User: The target is a BAAT/Acyl-CoA thioester hydrolase C-terminal domain-containing protein from Pseudoalteromonas.

Target sequence: MLQINSNCVAVFGFSKGAELALLLGSHFDSINHVVAVMPSHVTWNAVKTVSDKSSWTLKNQPLAHISAPLFSWQMQKGNVTGEFTPAFEEALAKATELEVEQARIPVDKNTGPVLLVSAKQDEIWPSYDMANEVMKYLEKKEYGYTYEHIALEGSHYGFNKNTLSQVNAFLKASLLEKCK

Starting minibinder: MPLRLVPPSEFKSKDPALAKLIFVSADLREPFSLDEIAEALSEDGSDEVKIPRDPDGDSRVTIRVYRIVFD

Folding the sequences together gives this model.
Amino acid sequence: MLQINSNCVAVFGFSKGAELALLLGSHFDSINHVVAVMPSHVTWNAVKTVSDKSSWTLKNQPLAHISAPLFSWQMQKGNVTGEFTPAFEEALAKATELEVEQARIPVDKNTGPVLLVSAKQDEIWPSYDMANEVMKYLEKKEYGYTYEHIALEGSHYGFNKNTLSQVNAFLKASLLEKCK
Amino acid sequence: MPLRLVPPSEFKSKDPALAKLIFVSADLREPFSLDEIAEALSEDGSDEVKIPRDPDGDSRVTIRVYRIVFD
């Protein structure tokens, strides 16, 4: 009888939690699978503050990050319209190539399957484009584990039962392959 | 066979243990330590762990742990 290795760990995160899930998988060998729903390819600033602080520290050092300032015109417009994606797109466009690379989540340091789920009309942040940046990066690094991107039509909040079924199928296949 | 998610409070010691599935969420105004979060992921026992940094603050990392079981 085949048994799954009980040490196998999958992390699932949504939105800011997706950023966290990718970082956890990148920096800790105890994480074997990552499912990131509405993800980012970079570390961002802590939200809802005027301070320009990274969201995360590692070994007591703040991670390099990209800032989407609270008082930018696009961010303030988002408070009225509900459309925040332009603020994040502007922040990424203004960042230098070096700043983006320093803030990039090093997803290639993961040691297992990666599933990204994004929304093409994401109104909160540009998850479709950012998921594609993760995919391009993993392809460039010749990532040796399964990595997939499910791009949904619709909103940041459009994750549904059909999508859940696809995530379940991915986890079942990858757990049976990787964690034996 | 479909996968079933079992929280720790419902997981009996006799059930076969498979992989962990860990859900994370964050709503941050201050930096959180990835080391501290990773340490919390390795701890047993609770269905949910909240990591508040300030009793009066809004920052929070929430960790929910499930076991994956074949039916």

Advisor: Every structure and every effect on binding described here comes from computation, not experiment.

User: The binder's strand residue F23 rests against target F12. Would F to W at position 23 tighten or loosen the grip?

Advisor: Neither, the predictions suggest. Tryptophan meets the same F12, so its larger ring seems to fit without finding another partner. The starting sequence remains the working design.

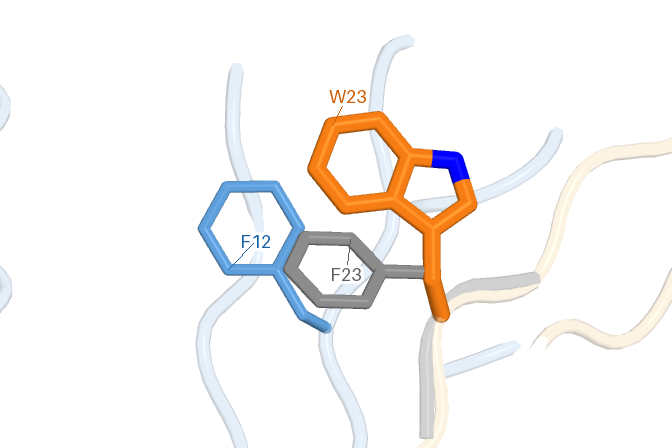
F to W at position 23 beside target F12, with the old side chain gray, the new one orange and target residues blue. The close-ups each come from a single predicted structure, whose polar contacts are dashed; the text follows the consensus of the predictions, so the two can differ.

User: On that strand, S25 only grazes target G17. Is S to N at position 25 beneficial, detrimental or neutral?

Advisor: Neutral, as modelled. Asparagine brushes target F14 and G17, probably too lightly to matter, and the edit is left out.

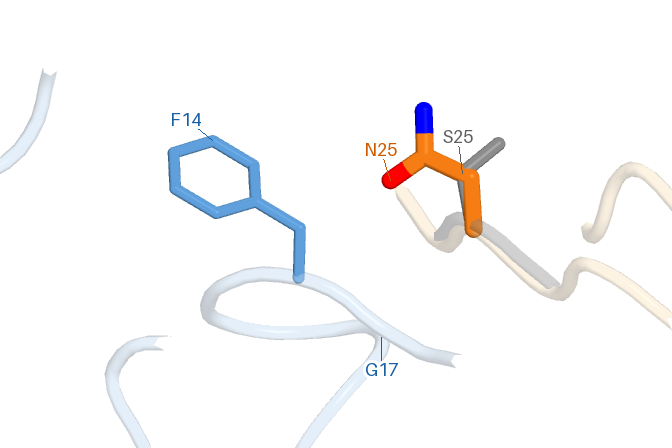
S to N at position 25, with target F14 and G17.

User: The binder's L21, also on the strand, lies against target A10. What is the consequence of F in place of L at position 21?

Advisor: None, by prediction. The ring contacts target F12 and L171 instead, while binder V24 loses target G17. One set of nonpolar contacts apparently replaces another of similar worth, and leucine stays.

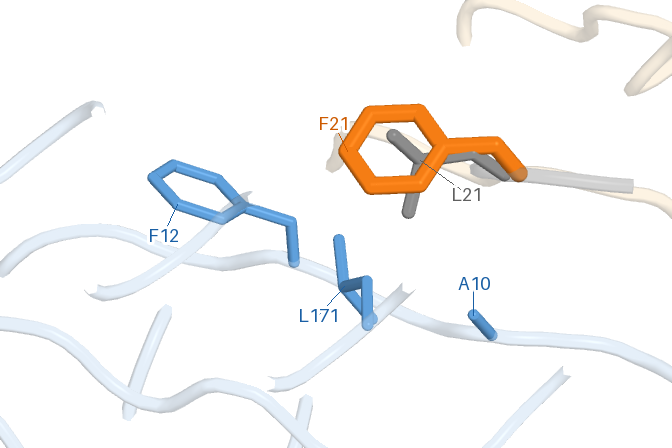
L to F at position 21, with target A10, F12 and L171.

User: In the binder's fourth strand, I68 touches target L175. What would you expect from I to G at position 68?

Advisor: Expect much weaker binding. Glycine only skims target I4, and the binder shifts: its A19 loses target C8 and L175, and its I22 loses target V9. Glycine removes a hydrophobic side chain and makes strands more flexible, so it may undermine the sheet that presents those residues. Isoleucine stays.

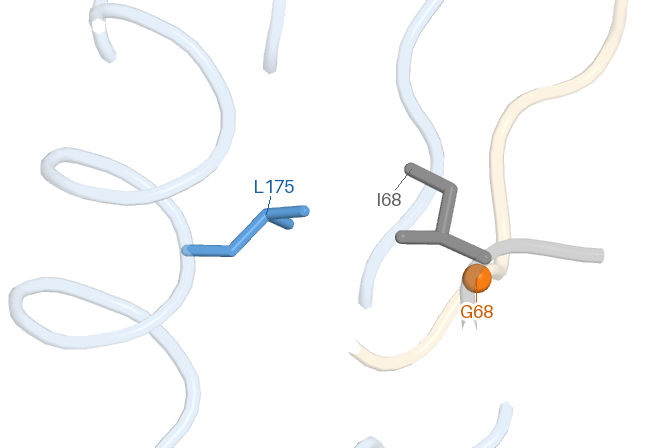
I to G at position 68, with target L175.

User: The binder's loop residue L28 packs against target S55 and W56 and shares a backbone hydrogen bond with V47. With L to E at position 28, which way would binding move?

Advisor: Probably nowhere; the prediction stays flat. Glutamate gives up those contacts and lies against target K16. The nearby positive charge might compensate, though no salt bridge appears. The edit is not kept.

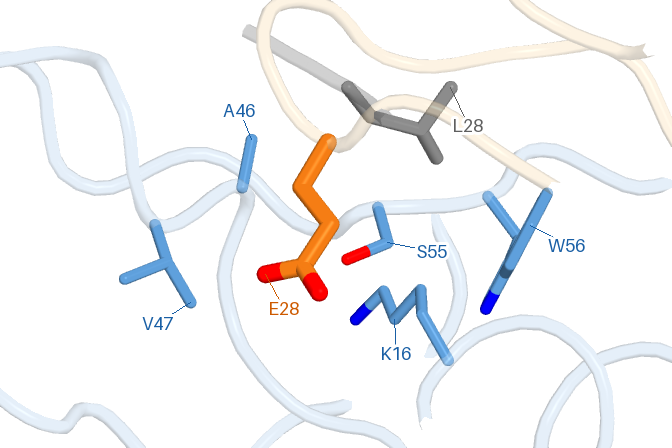
L to E at position 28, with target K16, V47, S55 and W56.

User: In the binder's helix, L34 sits among target L23, F28, W56 and L58, its backbone hydrogen-bonded to T57. Would L to K at position 34 tighten or loosen the grip?

Advisor: Loosen it greatly, according to the predictions. No reliable bound arrangement emerges, so there are no new contacts to describe. Burying a charge among these oily side chains is probably very costly. The working design keeps leucine.

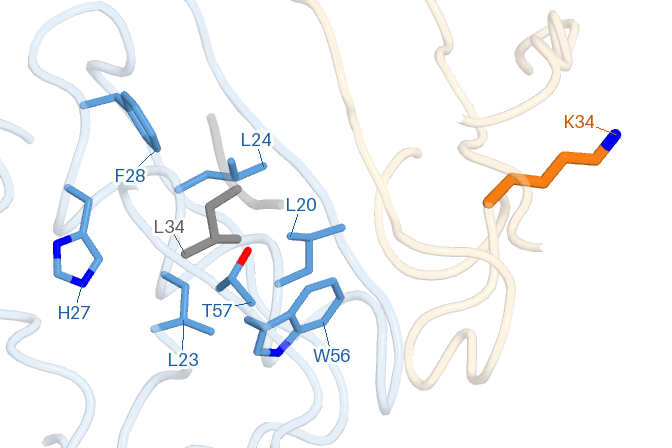
L to K at position 34, laid onto the earlier design's pose, with target L23, F28, W56 and T57.

User: Back to binder L28, which touches target V47, S55 and W56. Which label suits L to Y at position 28?

Advisor: Neutral is the prediction. Tyrosine leans on target V47 without leucine's hydrogen bond or other contacts, and binder L18 picks up target C179. This loop seems able to settle in different ways at little cost. The mutant is set aside.

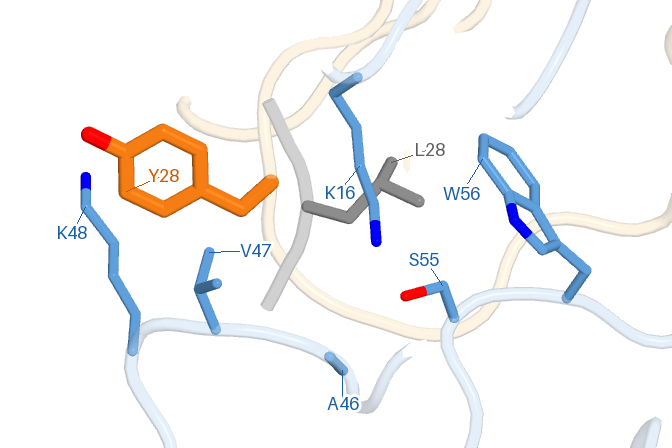
L to Y at position 28, with target K16, V47, S55 and W56.

User: Binder L34 fills the pocket of target L23, F28, W56 and L58. Give a verdict on the effect of L to N at position 34.

Advisor: Decline, and a steep one in the predictions. Again the binder finds no dependable placement. Asparagine is uncharged and close to leucine in size, which suggests that the pocket disfavors polarity as well as charge. Leucine remains.

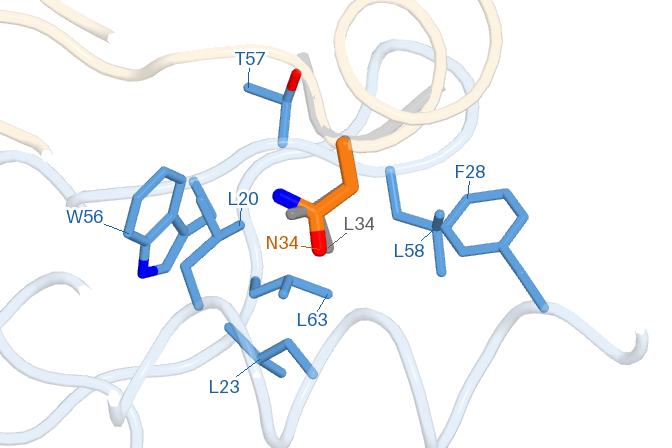
L to N at position 34, with target L23, F28, W56 and L58.

User: The binder's loop residue E30 forms a salt bridge with target K53. What would you expect from E to D at position 30?

Advisor: Expect roughly unchanged binding. The shorter aspartate loses the bridge and just brushes target A46 and S55, while binder A26 gains target K16. The bridge may be worth little, as is common where water competes for the charges. Glutamate stays.

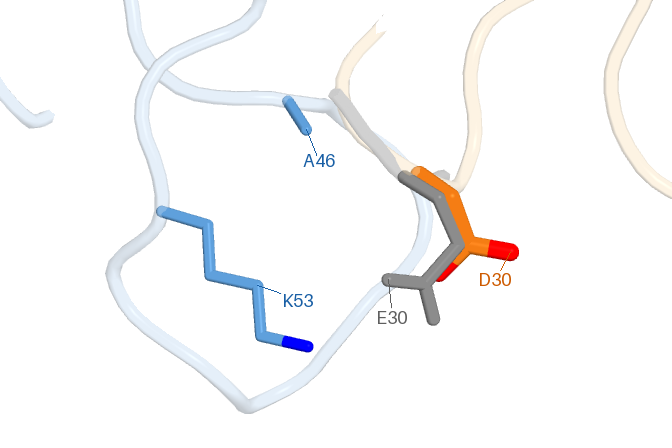
E to D at position 30, with target A46 and K53.

User: The binder's strand residue V24 nestles against target V11, G17, L20 and A21, with a backbone hydrogen bond to F12. Where would V to L at position 24 take binding?

Advisor: Most likely nowhere, as computed. Leucine keeps the hydrogen bond and most contacts, swapping target G17 for target L24, which binder L41 no longer touches. Binder A26 and D27 gain packing against target K16 and K48, respectively. The contacts seem redistributed to no net advantage, and valine stays.

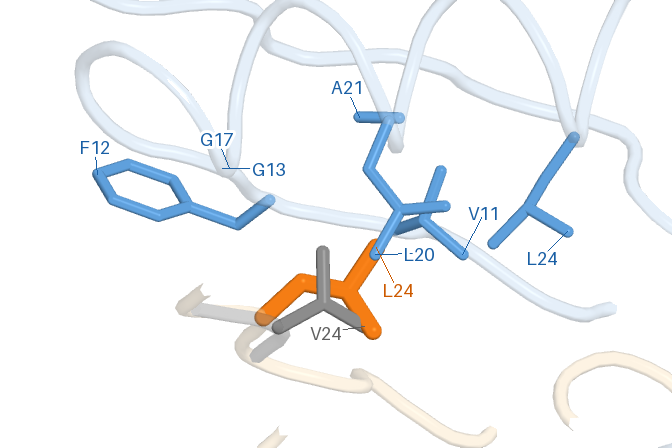
V to L at position 24, with target V11, G17, L20, A21 and L24.

User: The binder's helix residue I37 presses on target L20, L24 and W56. Would I to M at position 37 tighten or loosen the grip?

Advisor: Loosen it, in the model. Methionine holds both target leucines but loses W56, and new packing between binder D27 and target K48 does not make up the difference. Branched isoleucine probably fills this spot better than a slender, flexible chain, and it is retained.

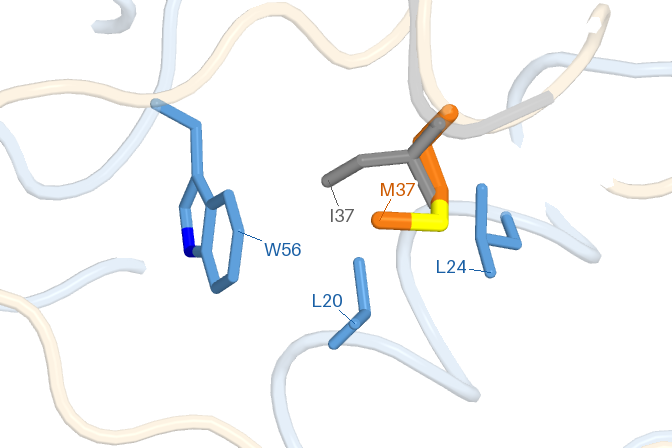
I to M at position 37, with target L20, L24 and W56.

User: Take binder E30 again, paired with target K53. Is E to Q at position 30 beneficial, detrimental or neutral?

Advisor: Neutral, computationally. Glutamine forms no bridge and only skims target A46 and S55, while binder L18 gains target C179 and binder A26 gains target K16. As with aspartate, the bridge looks dispensable, though those gains could mask a small cost. The working design is unchanged.

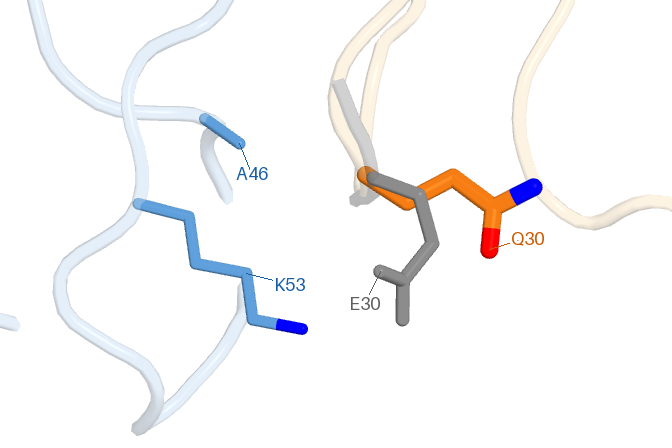
E to Q at position 30, with target A46 and K53.

User: Binder L34 contacts target L23, F28, W56, L58 and the T57 backbone. How would you sum up L to Y at position 34?

Advisor: Decline, though predicted to be milder than with lysine or asparagine. Tyrosine keeps target L23, W56, L58 and the T57 hydrogen bond, loses F28, and reaches H27 and L63. Its ring probably supplies some of the needed hydrophobic surface but fits less well than leucine, which stays.

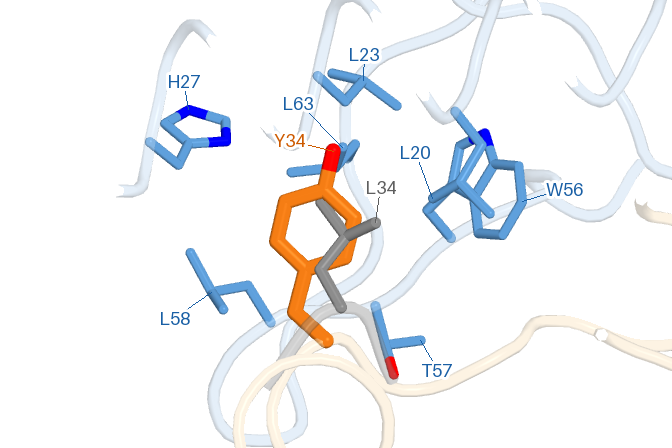
L to Y at position 34, with target L23, H27, W56, L58 and L63.

User: The binder's loop residue F32 rests on target W56 and makes backbone hydrogen bonds with S55 and T57. What would you expect from F to V at position 32?

Advisor: Expect stronger binding, probably. Valine preserves all those contacts, while binder V61 now reaches target L20 and W56, and binder D27 packs against target K48. Removing the bulky ring may let the binder settle closer, and valine suits an extended, hydrogen-bonded backbone. This mutant becomes the working design.

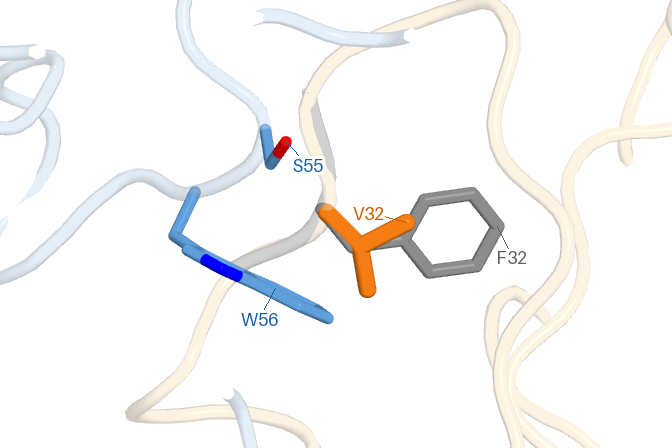
F to V at position 32, with target S55 and W56.

User: In this working design, binder L28 packs against target S55 and W56 and has backbone hydrogen bonds to V47 and K48. Which way would binding move with L to F at position 28?

Advisor: Downward, the predictions indicate. Phenylalanine adds target K16 and A46 and keeps S55, W56 and the V47 bond, but loses the K48 bond. The ring may crowd the loop. Tyrosine was tolerated before position 32 changed, though, so size alone is an uncertain explanation. The edit is dropped.

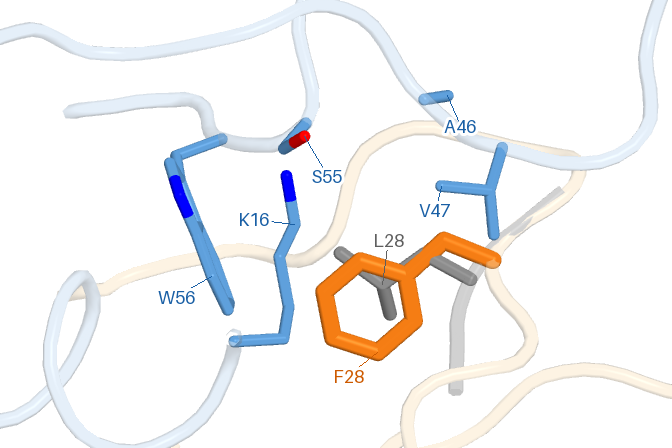
L to F at position 28, with target K16, A46, V47, S55 and W56.

User: Starting from the same binder L28, touching target V47, K48, S55 and W56, would L to V at position 28 tighten or loosen the grip?

Advisor: Tighten it, as modelled. Valine keeps target S55, W56 and the V47 bond and adds K16. It too loses the K48 bond, so that loss alone cannot explain phenylalanine's result. Binder D27 also loses its packing and salt bridge with target K48, and binder E30 its packing on target K53. The contacts don't readily explain the gain, but a compact side chain may suit the loop now that it carries V32. The edit joins the working design.

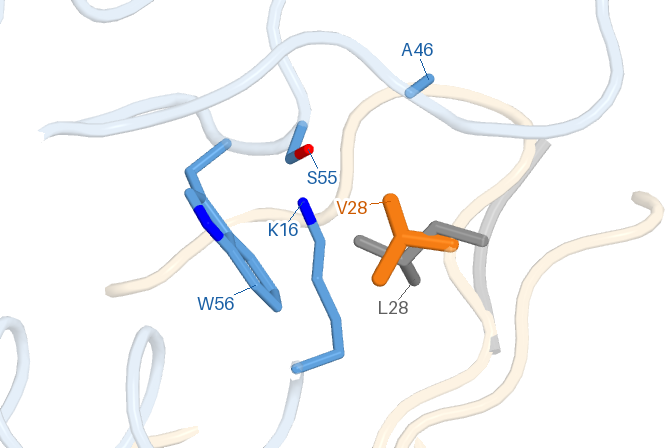
L to V at position 28, with target K16, A46, S55 and W56.

User: Near the end of the binder's second strand, A26 now touches target K16. Which label fits A to P at position 26?

Advisor: Detrimental, by prediction. Proline makes no consistent target contact. Binder V24 loses target V11 and G17, and binder A17 loses target I4, although binder E30 regains packing on target K53. Proline's rigid backbone probably distorts the strand, so alanine stays.

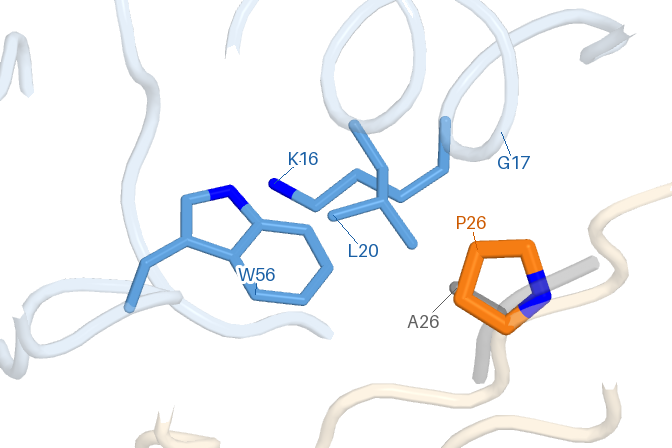
A to P at position 26, with target K16, G17, L20 and W56.

User: The binder's helix residue A38 touches target F28. What is the consequence of A to E at position 38?

Advisor: None, as computed. Glutamate keeps target F28 and adds a hydrogen bond to target S30, while binder L3 gains target L171. The new bond may only repay the cost of shedding water. The edit is not carried forward.

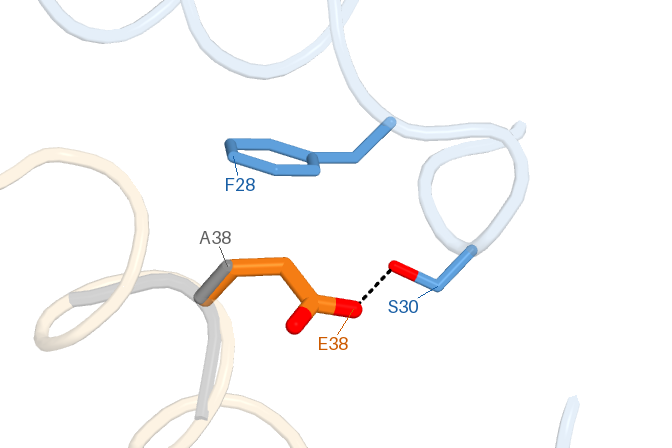
A to E at position 38, with target F28 and S30.

User: Which design comes out best overall?

Advisor: The one carrying F to V at position 32 and L to V at position 28. It is predicted to bind far better than the starting design, with a confidently modelled interface.

Final sequence: MPLRLVPPSEFKSKDPALAKLIFVSADVREPVSLDEIAEALSEDGSDEVKIPRDPDGDSRVTIRVYRIVFD

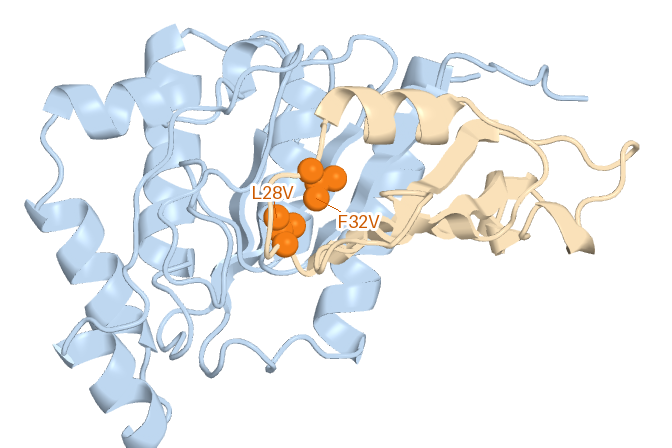
The whole final complex, with the target pale blue, the binder pale orange and the side chains that differ from the start as orange spheres.

User: What does this target want from a binder?

Advisor: The predictions favor a paired strand, a hydrophobic helix face and a compact loop between them. Binder K20, I22 and V24 pair through their backbones with target C8, A10 and F12. Positions 21, 23 and 24 along that strand tolerate larger hydrophobic side chains without benefit.

On the helix, leucine is favored at position 34, among target L23, F28, W56 and L58, and isoleucine at 37, against target L20, L24 and W56. In the loop, valines at 28 and 32 do best, both touching target W56 while their backbones bond to target V47, S55 and T57.

The predictions argue against lysine, asparagine or tyrosine at 34, methionine at 37, phenylalanine at 28 alongside V32, proline at 26 and glycine at 68. Position 68 no longer contacts the target in the final model, so its role may be structural. Polar edits at 25, 30 and 38 make little predicted difference, suggesting that well-fitted nonpolar side chains and backbone pairing carry this interface.